Nanobody designs against Paracoccus PqqD

An aspartate stands out among the largely hydrophobic helical residues of the binding site on the target, the pyrroloquinoline quinone biosynthesis peptide chaperone PqqD from Paracoccus. Binding was never measured, and all structures and outcomes here are computed predictions.

Target sequence: MTVQNRVAPAEPGDPGFVAPDPDPPLTDDTVPYLPRGVRLAHDRVRDMRVLLAPERAIQLVAIGDAILSALDGRTLGRIVADLAAAYGAPRDQIDADVRAFLQGLIDRRMVFVRLP

Starting nanobody sequence: QVQLQESGGGLVQAGGSLTLSCAVSGLTRPIGVMGWFRQAPGKEREFVAAIVSIDGSTYYTDSVKGRFTISRDNAKNTVFLQMNSLKPEDTAVYYCAAETNLFAILPFDEAQYDYWGQGTQVTVSS

This is the structural model for those sequences.
């Protein structure tokens, strides 16, 4: 009898693979993250940060880089609190605006959402 | 109702200067980003410059860097575009645009902006 509590998830195409449920709604307790194939990089030609995806790149202004760099396993609620502290802006406005920004990227499949 | 009103356009000789301004009224939230776009005859509208409220950072399309300066008067919700060393290729209708999200991180993309002015003509003669 084998304890199986650390078995790696099945890959797409494996027998028995079940597609994950659609992303949960973006809430304080969920974790936004960059999916496979999407990463932050530096554009040396323009000396700017970029969000790279398989068929596109989005040049990032400084605040966009800050938000996406905070996608490191933290919950949305923690990200909002940290950004509000960093920028000294009203928390409820930060919360609404960060959600709108991330939702735009979620709609483009460049940010995903998971439960902790 | 939100209104954006550009002014300062006109006819200017190559090498000259103009200052465009854009006054914003009717907003219920502070502005997150303000931008200038332009459309030359027969061309797509293109990004010119933007200023981001939360950190004051400014961004310019390559063809205007060093010649144009975007600035704002936060007390009056007014943005300015100082255009120096104007060239005939700068001839276009210039549009002011605004977005209220503090984290509108795609200031280069016209789809990011919810509010637009009617445009002001800038004509640079040789």

Numbering is sequential along each chain and follows no antibody scheme. The aspartate is target Asp97, which forms a salt bridge with binder Arg29 in CDR1. CDR2 lies near target Ile63, while CDR3 reaches from Asp97 to target Ile58. Each design alters the running best, initially the starting nanobody.

Design 1. Y59D, in CDR2, sharply lowers predicted affinity. Binder Tyr59 packs against target Met48 and Val61 and hydrogen-bonds to the backbone of Ala62. Aspartate is probably too short and too charged to serve this nonpolar patch, although the variant cannot be reliably placed on the target. The swap is dropped.

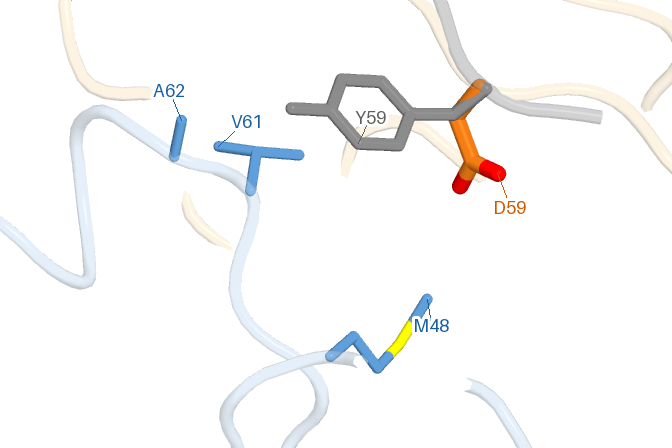
Y59D is shown with target Met48, Val61 and Ala62, with the old side chain in gray, the new one in orange and target residues in blue. Each close-up shows one of several predicted models, with close polar atoms joined by dashes; the discussion ignores those that don't recur across predictions.

Design 2. With P30H in CDR1 and Y59W in CDR2, the binder is predicted to underperform the running best. Binder Pro30 only grazes target Gln93. Tryptophan keeps position 59 aromatic but lacks the hydroxyl that probably bonds to target Ala62. No dependable pose emerges to separate the two effects, and neither swap is kept.

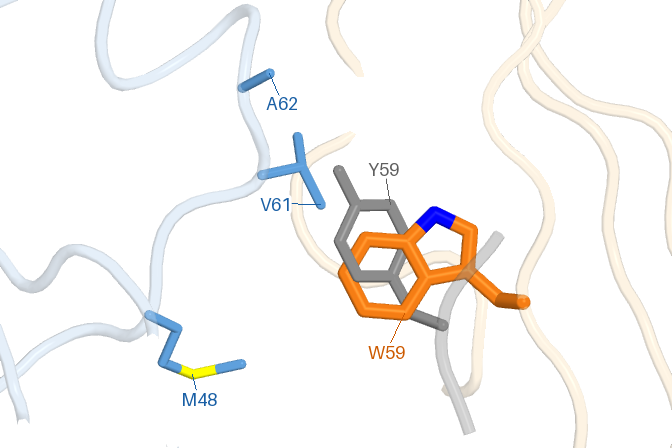
Y59W is shown with target Met48, Val61 and Ala62.

Design 3. The variant with D55S in CDR2 and L102K in CDR3 is expected to lose much of its affinity. Binder Asp55 makes only marginal contact with target Ala62 and Ile63, whereas Leu102 packs against target Gln93 and Asp97 and bonds to the latter through its backbone. Lysine may pack poorly here despite the nearby acid, but the binding mode is uncertain and the swaps are confounded. Both are discarded.

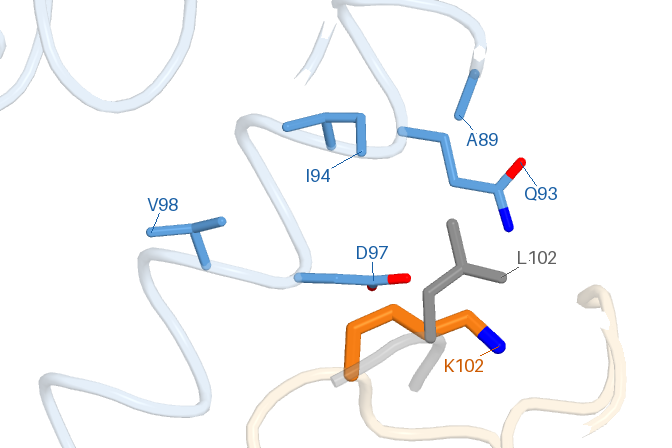
L102K, laid onto the earlier design's pose, is shown with target Gln93, Ile94 and Asp97.

Design 4. For I54L, in CDR2, the predicted verdict is a gain. Leucine packs against target Ile63 and Tyr87 just as isoleucine does, and binder Val52 now also reaches Ile63. Moving the branch away from the backbone may let the loop settle closer while staying hydrophobic. This design becomes the running best.

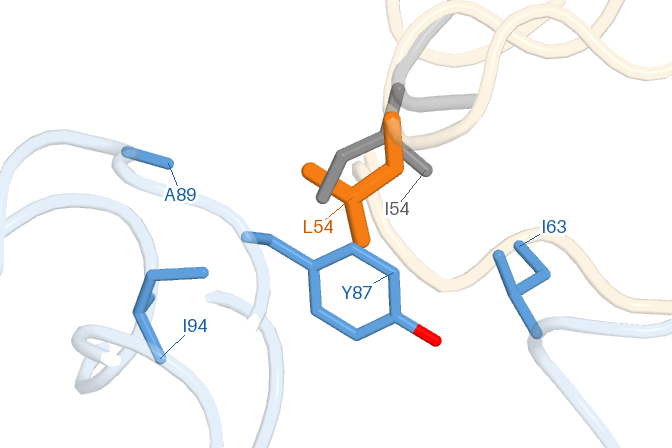
I54L is shown with target Ile63, Tyr87, Ala89 and Ile94.

Design 5. Predicted affinity after L54Y and F103I stands far below that of the running best. Binder Phe103, in CDR3, occupies a pocket of target Ile67, Leu83, Ile94, Asp97, Val98 and Phe101. Isoleucine may underfill it, and tyrosine may crowd the space beside target Ile63 and Tyr87. With no reliable pose, either could be responsible, and both are dropped.

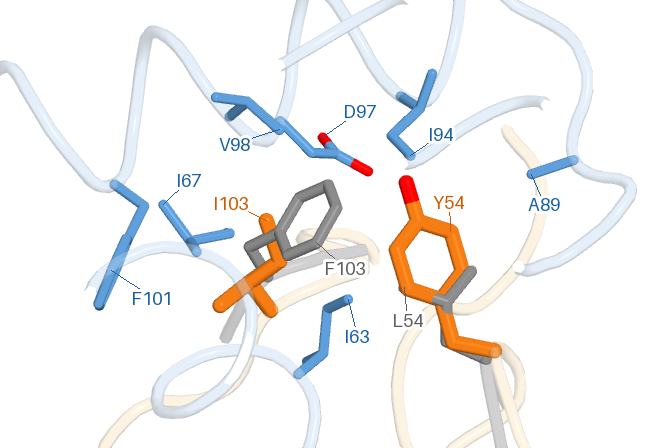
F103I and L54Y are shown with target Ile63, Ile67, Ile94, Val98 and Phe101.

Design 6. F103L alone greatly lowers predicted affinity. The variant again lacks a credible pose, and this time the effect belongs to one position. Leucine is hydrophobic, so the target pocket appears to need the size and flat shape of the phenyl ring as well. Binder Phe103 stays.

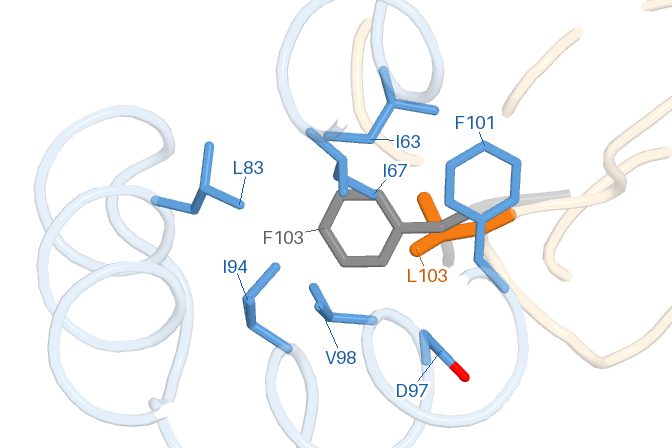
F103L is shown with target Ile67, Leu83, Ile94, Val98 and Phe101.

Design 7. With P30R in CDR1 and P107I in CDR3, the binder is predicted to outbind the running best. Binder Arg30 forms a backbone hydrogen bond to target Gln93, plausibly using the amide hydrogen that proline lacks. Binder Ile107 packs against target Val61, as the proline does, while binder Ile105 loses contact with target Ile63. The credit cannot be divided, and both swaps are carried forward.

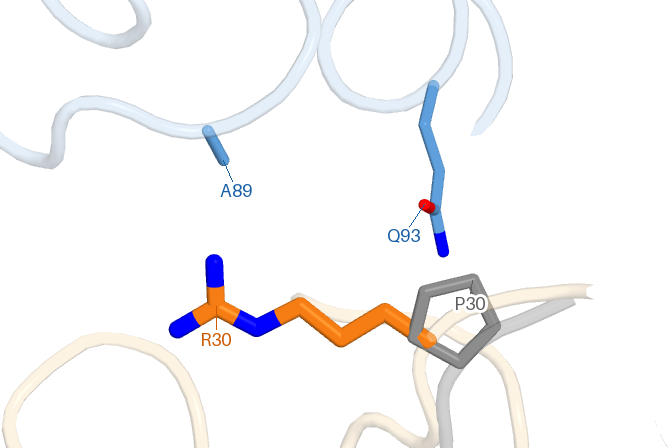
P30R is shown with target Ala89 and Gln93.

Design 8. The variant with L102I and I105V, both in CDR3, is expected to suffer a large loss of affinity. Each new residue keeps the old contacts, with binder Ile102 adding target Ile94 and binder Val105 adding target Ile63. However, binder Phe103 leaves target Phe101, and binder Phe108 leaves target Val61. Small changes of shape may therefore unseat neighbouring rings. Neither swap is kept.

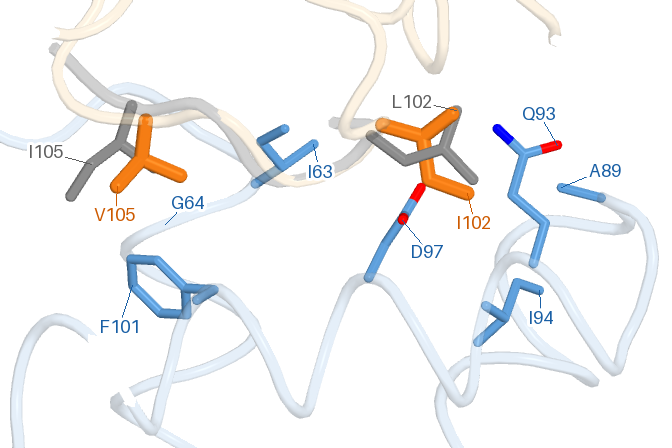
I105V and L102I are shown with target Ile63, Gly64, Ile94, Asp97 and Phe101.

Design 9. For R30I in CDR1 with L106F in CDR3, the predicted verdict is a gain. Binder Ile30 retains the backbone bond to target Gln93 and adds packing against Ala89. Binder Phe106 keeps the leucine's contact with target Ile58 and extends to target Leu105, while binder Leu102 picks up target Ile94. Both swaps plausibly cover more nonpolar surface, and together they enter the running best.

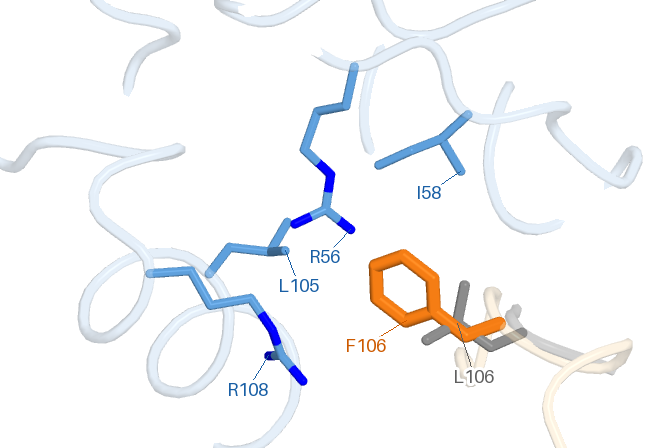
L106F is shown with target Arg56, Ile58, Leu105 and Arg108.

Design 10. Predicted affinity after N101L and L102S, both in CDR3, falls far below that of the running best. Binder Asn101 hydrogen-bonds to the backbone of target Asp97, which a leucine side chain cannot do. Serine at 102 offers little to pack against target Gln93, Ile94 and Asp97. These explanations are tentative because the pose is unresolved. Both swaps are dropped.

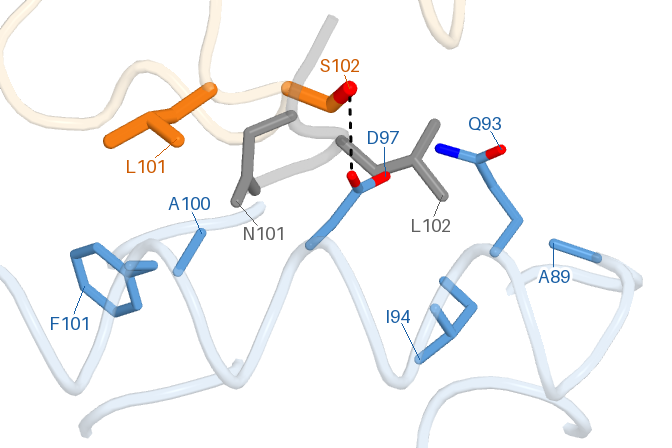
L102S and N101L are shown with target Gln93, Ile94, Asp97 and Phe101.

Design 11. Together, I30L and L54K sharply lower predicted affinity. Binder Leu30 keeps the bond to target Gln93 but misses Ala89. Binder Lys54 still packs on target Tyr87 and bonds to its backbone, but leaves Ile63. Binder Val52 also loses target Ile63, Tyr59 loses its bond to target Ala62, and Leu102 loses target Ile94. The new polar contacts, including one from the binder Thr100 backbone to target Gln93, apparently fail to compensate. Neither swap is kept.

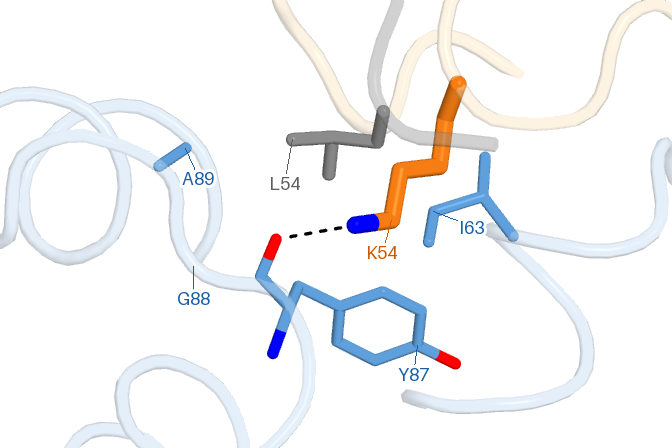
L54K is shown with target Ile63, Tyr87, Gly88 and Ala89.

Design 12. With L54Q and D55L in CDR2, the binder is predicted to underperform the running best. Binder Gln54 still meets target Ile63 and Tyr87, and Leu55 turns a glancing contact with target Ala62 and Ile63 into packing. Binder Phe108 loses target Val61. The contacts explain little here, although a polar amide beside Ile63 may be costly. Both swaps are discarded.

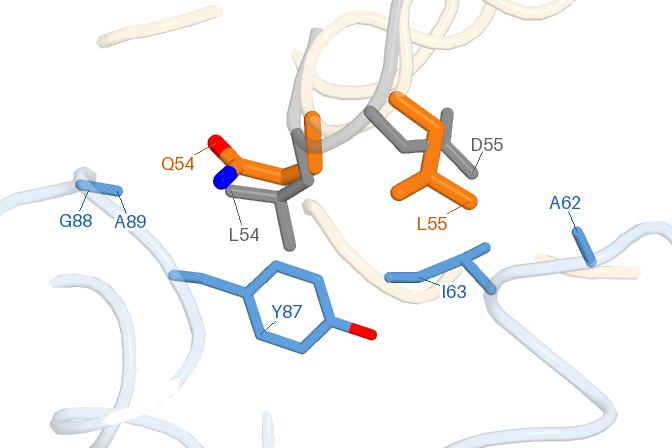
L54Q and D55L are shown with target Ala62, Ile63 and Tyr87.

Design 13. The variant with N101I and F103W is expected to bind far more weakly. Binder Ile101 still packs on target Asp97 but loses the hydrogen bond. Binder Trp103 gains target Tyr87 and a backbone bond to Asp97 while giving up Val98 and Phe101. The pose shifts: binder Phe108 gains target Met48, but Arg29 loses its salt bridge and Ile30 loses target Ala89 and Gln93. The larger ring may not fit the pocket, though its effect is not isolated. Both swaps are dropped.

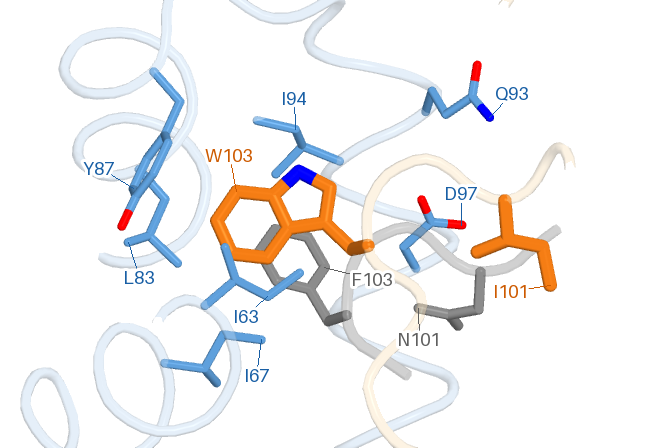
F103W and N101I are shown with target Ile63, Ile67, Leu83, Tyr87 and Asp97.

Design 14. For L102I with F106I, the predicted verdict is a large loss. Binder Ile102 retains target Ile94 and Asp97 but leaves Gln93. Binder Ile106 loses target Leu105 and only brushes Ile58 and Arg108, suggesting insufficient reach. Binder Ile105 gains target Ile58 and Leu60, but Ile30 loses target Ala89 and Phe108 loses target Val61. As in design 8, L102I accompanies a loss without being tested alone. Neither swap is kept.

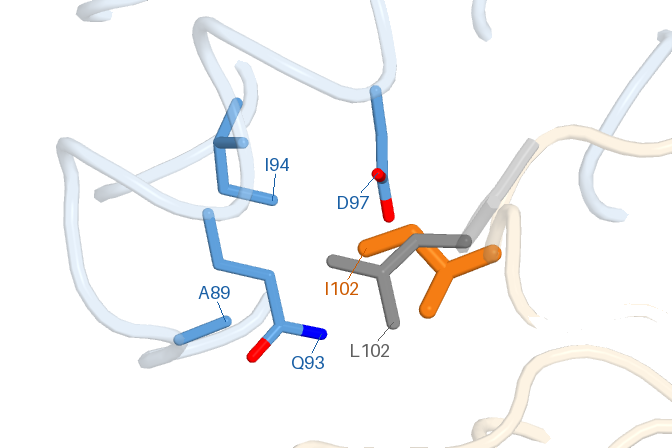
L102I is shown with target Ala89, Gln93, Ile94 and Asp97.

Design 15. Predicted affinity after R29Y and Y59W stands below that of the running best. Binder Tyr29 still packs on target Gln93 but cannot form the salt bridge with Asp97. Binder Trp59 keeps target Val61 without bonding to Ala62. Binder Val52 and Phe108 also lose target Ile63 and Val61, respectively. Either missing polar link could contribute, and both swaps are dropped.

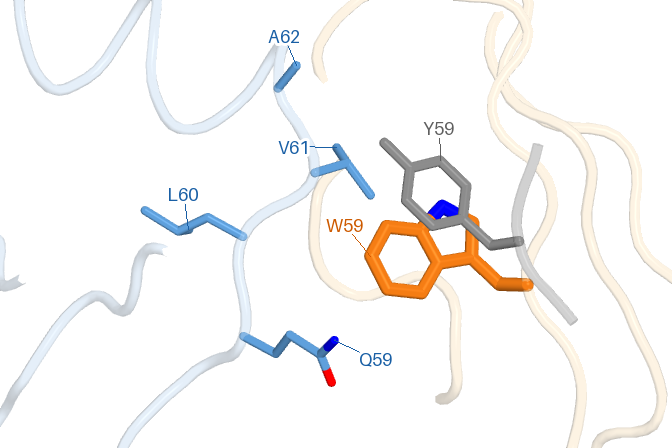
Y59W is shown with target Gln59, Leu60, Val61 and Ala62.

The best overall is design 9, which differs from the start by P30I, I54L, L106F and P107I. Its interface is modelled with confidence, and its predicted affinity is far above that of the starting nanobody.

Final sequence: QVQLQESGGGLVQAGGSLTLSCAVSGLTRIIGVMGWFRQAPGKEREFVAAIVSLDGSTYYTDSVKGRFTISRDNAKNTVFLQMNSLKPEDTAVYYCAAETNLFAIFIFDEAQYDYWGQGTQVTVSS

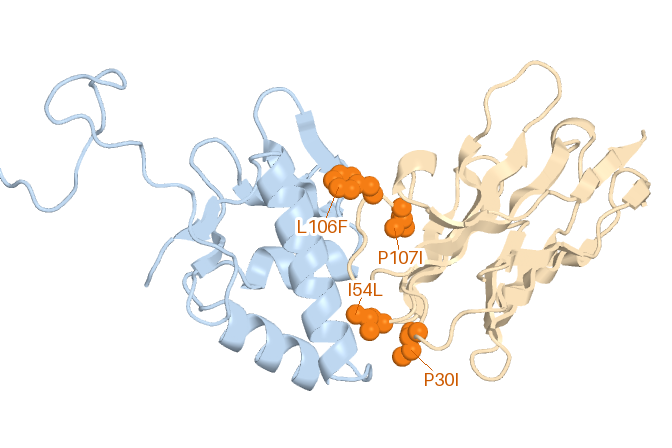
The final complex is shown with the target in pale blue, the binder in pale orange and the side chains that differ from the start as orange spheres.

The predictions favor a hydrophobic interface centred on binder Phe103 in the target's helical pocket. Around it, they favor leucine at binder 54 against target Ile63 and Tyr87, and leucine at 102 against target Gln93, Ile94 and Asp97. Binder Ile30 covers target Ala89, Ile105 and Phe106 cover the stretch from target Phe101 to Leu105 and Ile58, and Ile107 and Phe108 meet target Val61. The favored polar links join binder Arg29, Asn101 and the Leu102 backbone to target Asp97, the Ile30 backbone to target Gln93, and Tyr59 to the target Ala62 backbone.

The clearest swaps to avoid are leucine at binder 103 and aspartate at 59, each tested alone. Evidence from paired swaps also weighs against other replacements at those positions, polar or bulky residues at 54, changes at 101 and 102, smaller side chains at 105 and 106, and loss of the positive charge at 29.